# Substitutions in a nanobody directed at PqqD

The target was the pyrroloquinoline quinone biosynthesis peptide chaperone PqqD.

Target sequence: MTWRPVLARTVALRHDRVRDTDLLLLPERVVVLHGRAGGVLRLCDGSRAVPEIVAVLSAAFPGAPVAAEVPEFLSALRKEGWLR

Starting nanobody, numbered sequentially along the chain: EVQLLESGGGEVQPGGSLRLSCAASGFTFSKYSMSWYRQAPGKQREWVSTITSKGSYEYAESVKGRFTISRDNAKNTLYLQMSSLRAEDTAVYYCAAKDSFIRISQYESEPAKEYWGQGTLVTVKP

All structures and effects on binding were predicted by computation rather than measured.

## Y57D and Y107F

The first round paired Y57D in the binder's CDR2 with Y107F in CDR3. Y57 had grazed target A68, while Y107 had hydrogen-bonded to target R19 and rested against L23 and V30. The predicted effect was negative. The variant could not be placed reliably, so loss of the Y107 hydroxyl was only one possible cause.

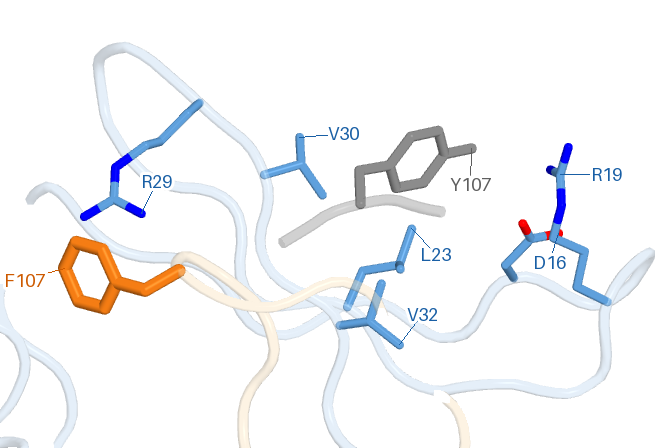
Y107F overlaid on the baseline pose, with the old side chain gray, the new one orange, and target residues, including R19, L23 and V30, blue. Throughout, dashed lines are the polar contacts of just the one model drawn; a bond that most other predictions lack is treated as absent in the text.

## S56D and S109N

Binder S56, in CDR2, had touched target A68 and hydrogen-bonded to E72; S109, in CDR3, had bonded to target H34. Together, S56D and S109N were predicted to diminish binding. No dependable pose emerged. Repulsion between the new aspartate and E72 was plausible, although neither substitution was tested alone.

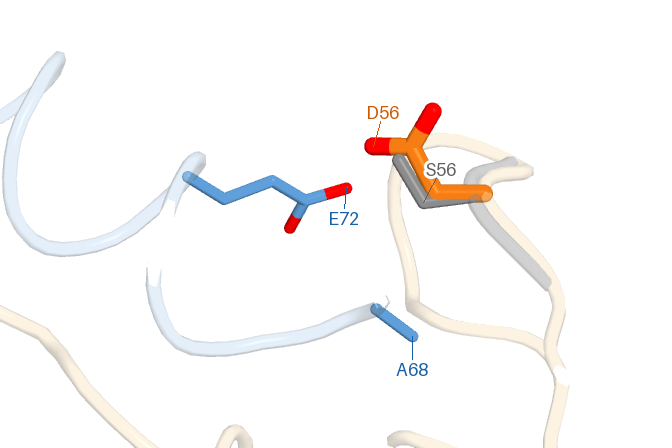
S56D overlaid on the baseline pose, beside target A68 and E72.

## S105L

S105L replaced a CDR3 serine that paired backbones with target V32 and hydrogen-bonded to H34. Its predicted effect was negative. The pose was uncertain, but leucine lacks a hydroxyl and may have been too bulky beside the target strand.

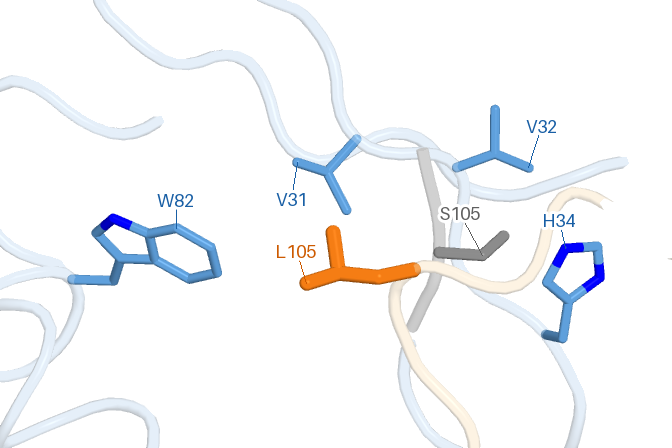
S105L with target V31, V32, H34 and W82.

## T52I and E58Y

T52I and E58Y both altered CDR2. T52 had touched target A68 and hydrogen-bonded to E72, while E58 had lain against target P65 and A67 and bonded to the backbone of V66, A67 and A68. The pair was predicted to diminish binding. No reliable complex resulted; disruption of either set of hydrogen bonds could have been responsible.

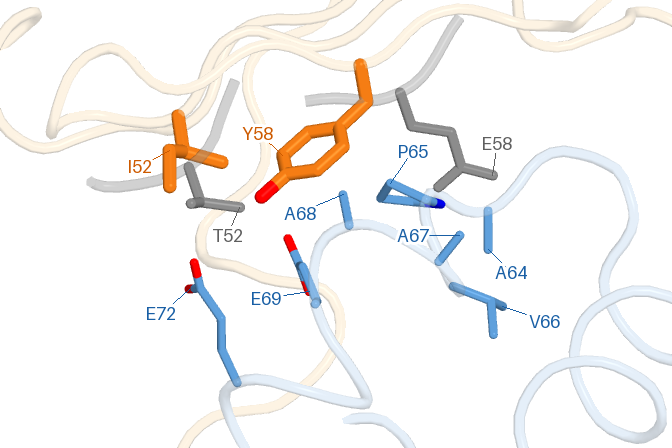
T52I and E58Y with target A64 through E69 and E72.

## K54G

K54G removed a CDR2 side chain that leaned on target E72. The predicted effect was negative, leaving the starting design as the baseline. With the pose unresolved, the cause might have been lost positive charge near E72 or a looser loop.

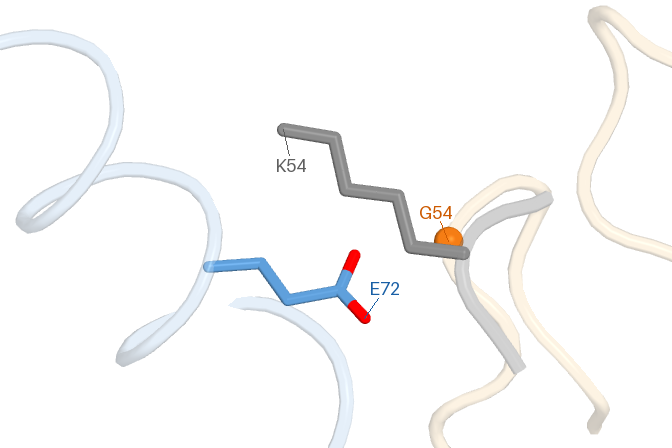
K54G beside target E72.

## I102M

In CDR3, I102 sat among the target's helical residues A37, V40, E69, V70 and F73. I102M was predicted to boost binding greatly and entered the baseline.

Methionine touched the same residues, so its partners alone did not explain the gain; its longer, unbranched chain may have fitted this largely hydrophobic pocket better. Nearby, binder F101 exchanged its backbone hydrogen bond to target E69 for packing and left F61 and A64. Binder Y107 gained a backbone hydrogen bond to target H34, and binder E108 reached target R19.

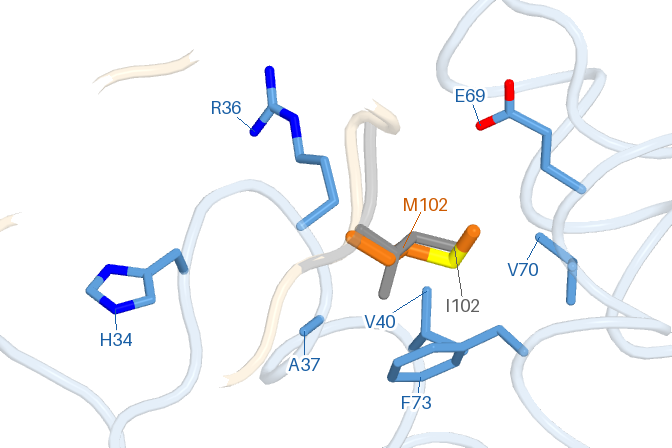
I102M among target A37, V40, E69, V70 and F73.

## E110S

E110S shortened a CDR3 residue lying against target H34. The predicted effect was positive, and the substitution was kept. Serine still touched H34, leaving no clear explanation in the contacts, although a smaller, uncharged residue may have been easier to accommodate.

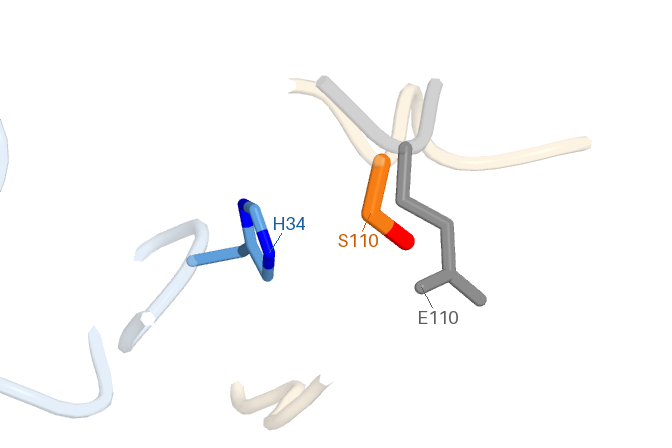
E110S beside target H34.

## S33I

S33, in CDR1, hydrogen-bonded to target E69 in the baseline. S33I was predicted to diminish binding sharply. No trustworthy pose was obtained, but isoleucine cannot supply that side-chain bond and may have crowded the carboxylate.

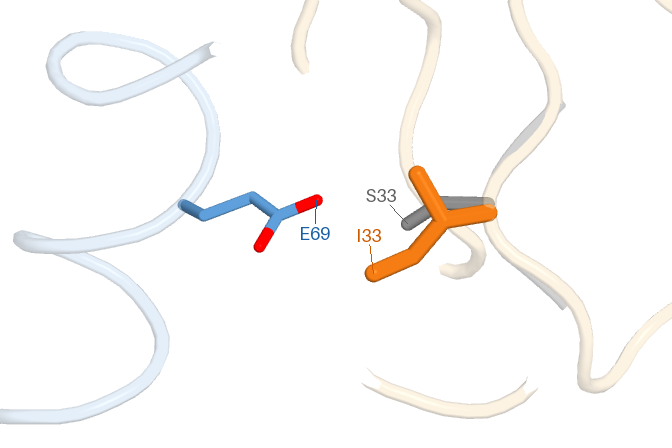
S33I overlaid on the baseline pose, near target E69.

## E58L

E58L replaced the CDR2 glutamate bonded to the backbone of target V66, A67 and A68. The predicted effect was strongly negative. Leucine still touched target P65 and A67 but made none of those bonds; binder W47 also lost target P65, and binder S56 lost its packing against A68. The carboxylate had probably capped the start of the target helix, where free backbone amides favor an acceptor.

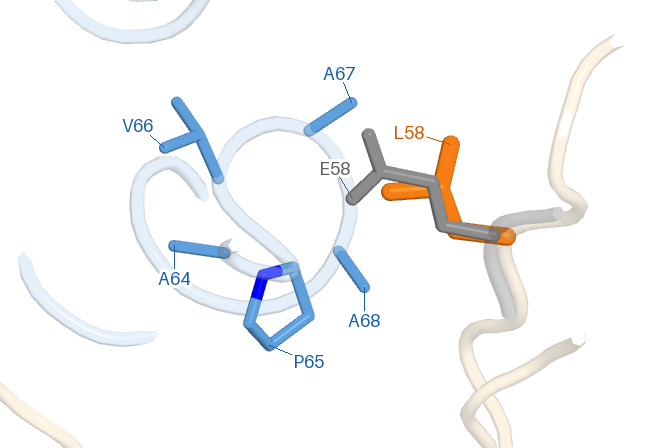
E58L with target A64 through A68.

## E58D and D99E

E58D shortened the same glutamate, while D99E lengthened a CDR3 residue without persistent target contact. Predicted binding was essentially unchanged, and the baseline stood. D58 bonded to the backbone of target V66 and A67 and touched P65, A67 and A68, while binder W47 and F101 gained contact with target A64. This was consistent with either acidic residue serving as a cap.

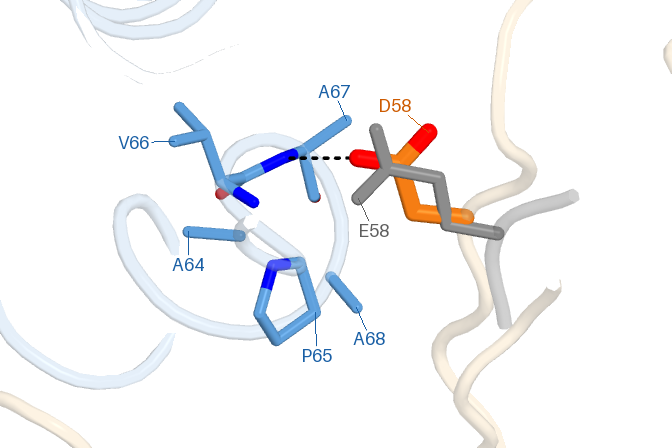
E58D with target A64 through A68.

## S100Y

S100Y put an aromatic ring in place of a CDR3 serine hydrogen-bonded to target E69. It was predicted to diminish binding markedly. Tyrosine touched target R36, A64 and P65 and bonded to E69 through its backbone. Although binder F101 gained contacts with target V40 and E69, it lost P65 and its backbone pairing with R36. Binder M102 lost target A37, and binder D99 lay near the like-charged E69. The ring apparently displaced the loop.

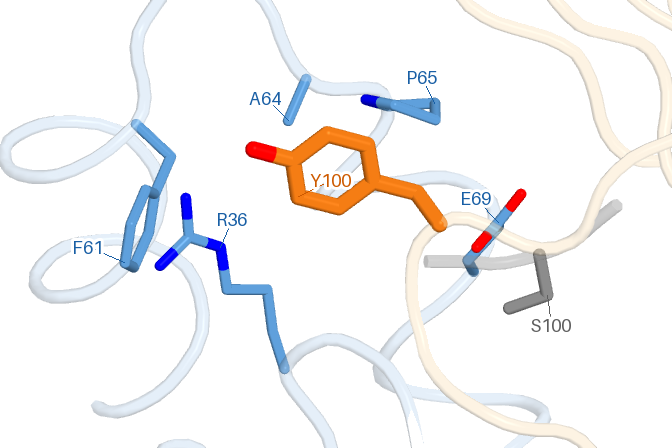
S100Y with target R36, A64, P65 and E69.

## Y107G

Y107G removed the ring from a CDR3 residue whose backbone now hydrogen-bonded to target H34. The predicted effect was negative. Glycine lost that bond and only brushed target V32, perhaps because its flexibility unsettled the loop.

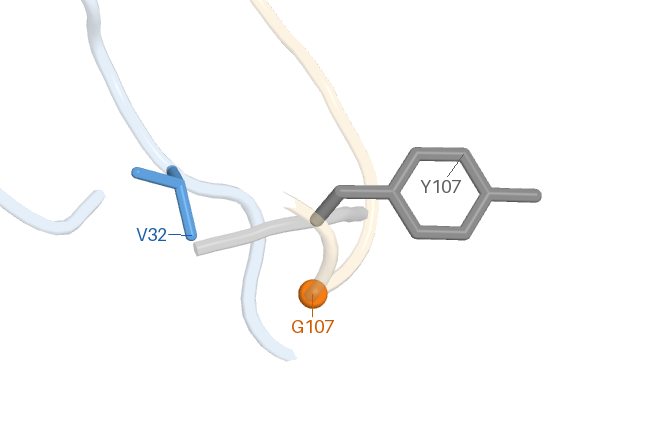
Y107G near target V32.

## E108Y and S109D

In CDR3, E108 formed a salt bridge with target R19, and S109 scarcely reached target H34. E108Y with S109D was predicted to boost binding, and both were carried forward. Y108 hydrogen-bonded to target D16 and spread across R19, T21, L23 and V32, whereas D109 made no lasting contact. Broad aromatic packing plausibly outweighed the lost salt bridge, although the round did not separate the two substitutions.

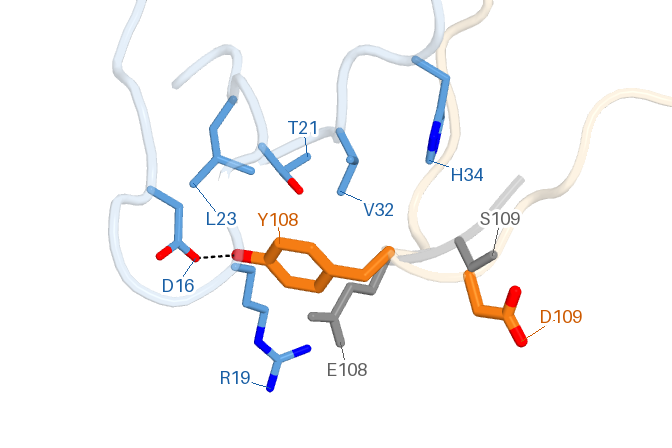
E108Y and S109D with target D16, R19, T21, L23, V32 and H34.

## S105T

S105T added a methyl group to the binder serine bonded to target V32 and H34. The predicted effect was neutral, and serine was retained. Threonine preserved both bonds and added packing against H34. Set beside S105L, this suggested a preference for a small hydroxyl-bearing residue.

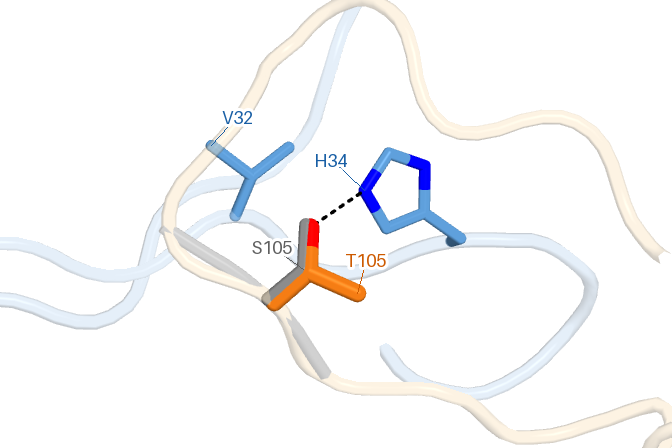
S105T with target V32 and H34.

## S56F and Q106L

S56F replaced the CDR2 serine that touched target A68 and bonded to E72; Q106L changed a CDR3 glutamine that skimmed target V32. Their joint predicted effect was strongly negative. F56 lay against E72 without the hydrogen bond and lost A68, while L106 made only glancing contact with target R29 through V32. Depriving E72 of a polar partner was a likely cause, though Q106L may have contributed.

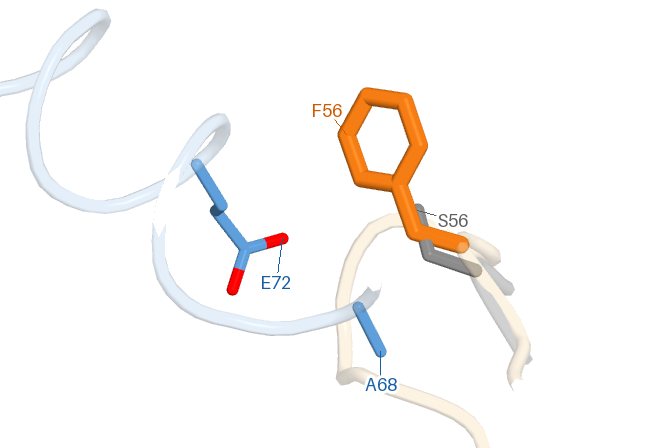
S56F with target A68 and E72.

## I104M and Y108D

Binder I104 nestled among target V31, L33, F73, L77 and W82, and binder Y108 covered the patch around target L23 while bonding to D16. Combining I104M with Y108D was predicted to diminish binding greatly. M104 kept the same partners, but D108 made only a salt bridge with target R19. This pointed to the lost tyrosine contacts, without excluding a poorer methionine fit.

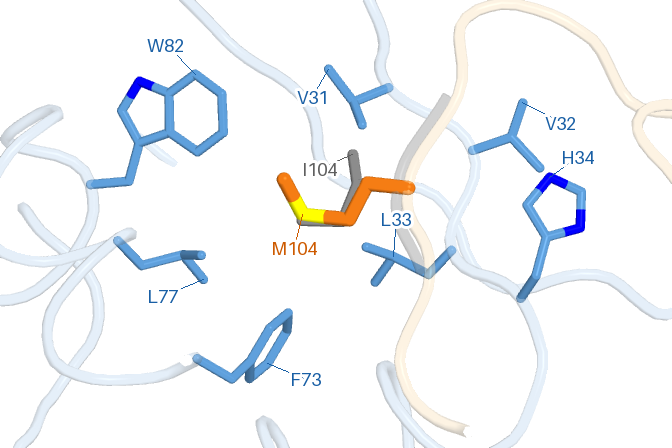
I104M among target V31, L33, F73, L77 and W82.

## Y107R

Y107R exchanged the CDR3 tyrosine whose backbone bonded to target H34. Predicted binding stayed about level, and the baseline was kept. Arginine preserved the bond, suggesting that backbone geometry mattered more here than the ring.

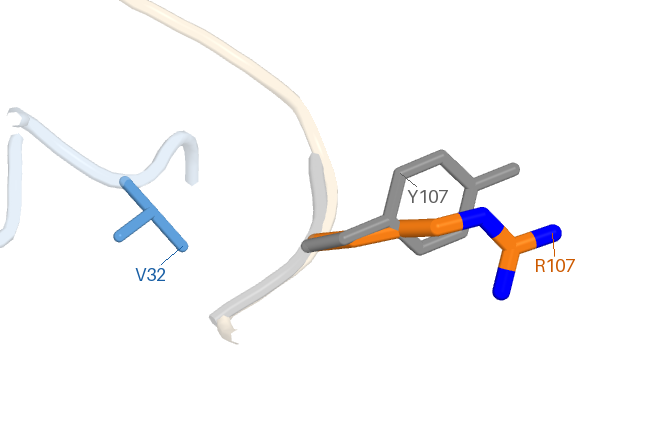
Y107R near target V32.

## The resulting design and the preferences of PqqD

The best design carried I102M, E108Y, S109D and E110S. Its interface was modelled with confidence, and its predicted binding was far better than that of the starting nanobody.

Final sequence: EVQLLESGGGEVQPGGSLRLSCAASGFTFSKYSMSWYRQAPGKQREWVSTITSKGSYEYAESVKGRFTISRDNAKNTLYLQMSSLRAEDTAVYYCAAKDSFMRISQYYDSPAKEYWGQGTLVTVKP

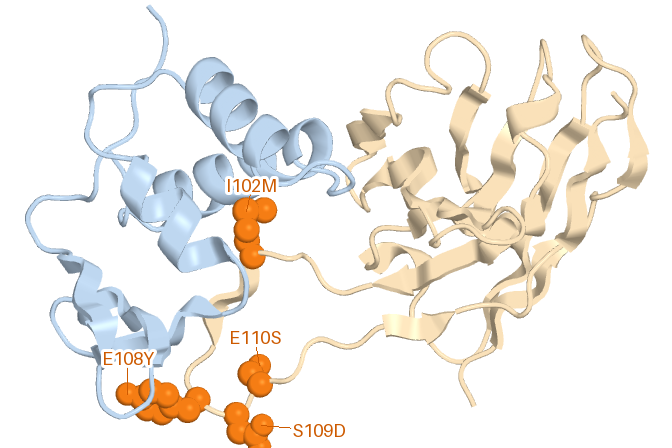
The whole final complex, with the target pale blue, the binder pale orange, and side chains differing from the start as orange spheres.

The predictions favored a CDR3 that paired its backbone with target V32, H34 and R36 and anchored hydrophobic side chains at binder positions 101, 102 and 104. Methionine was preferred to isoleucine at 102, and serine to glutamate at 110. Tyrosine at 108, introduced alongside D109, appeared to suit the target surface around L23 better than an acidic residue.

Around this core, the favored binders kept a carboxylate at 58 for the target helix backbone, lysine at 54, and small hydroxyl residues: 33 and 100 facing target E69, 52 and 56 facing E72, and 105 facing H34. Support for 52 and 56 came only from paired substitutions. The predictions argued against bulky or nonpolar replacements at these hydrogen-bonding sites, and against glycine at 54 or 107.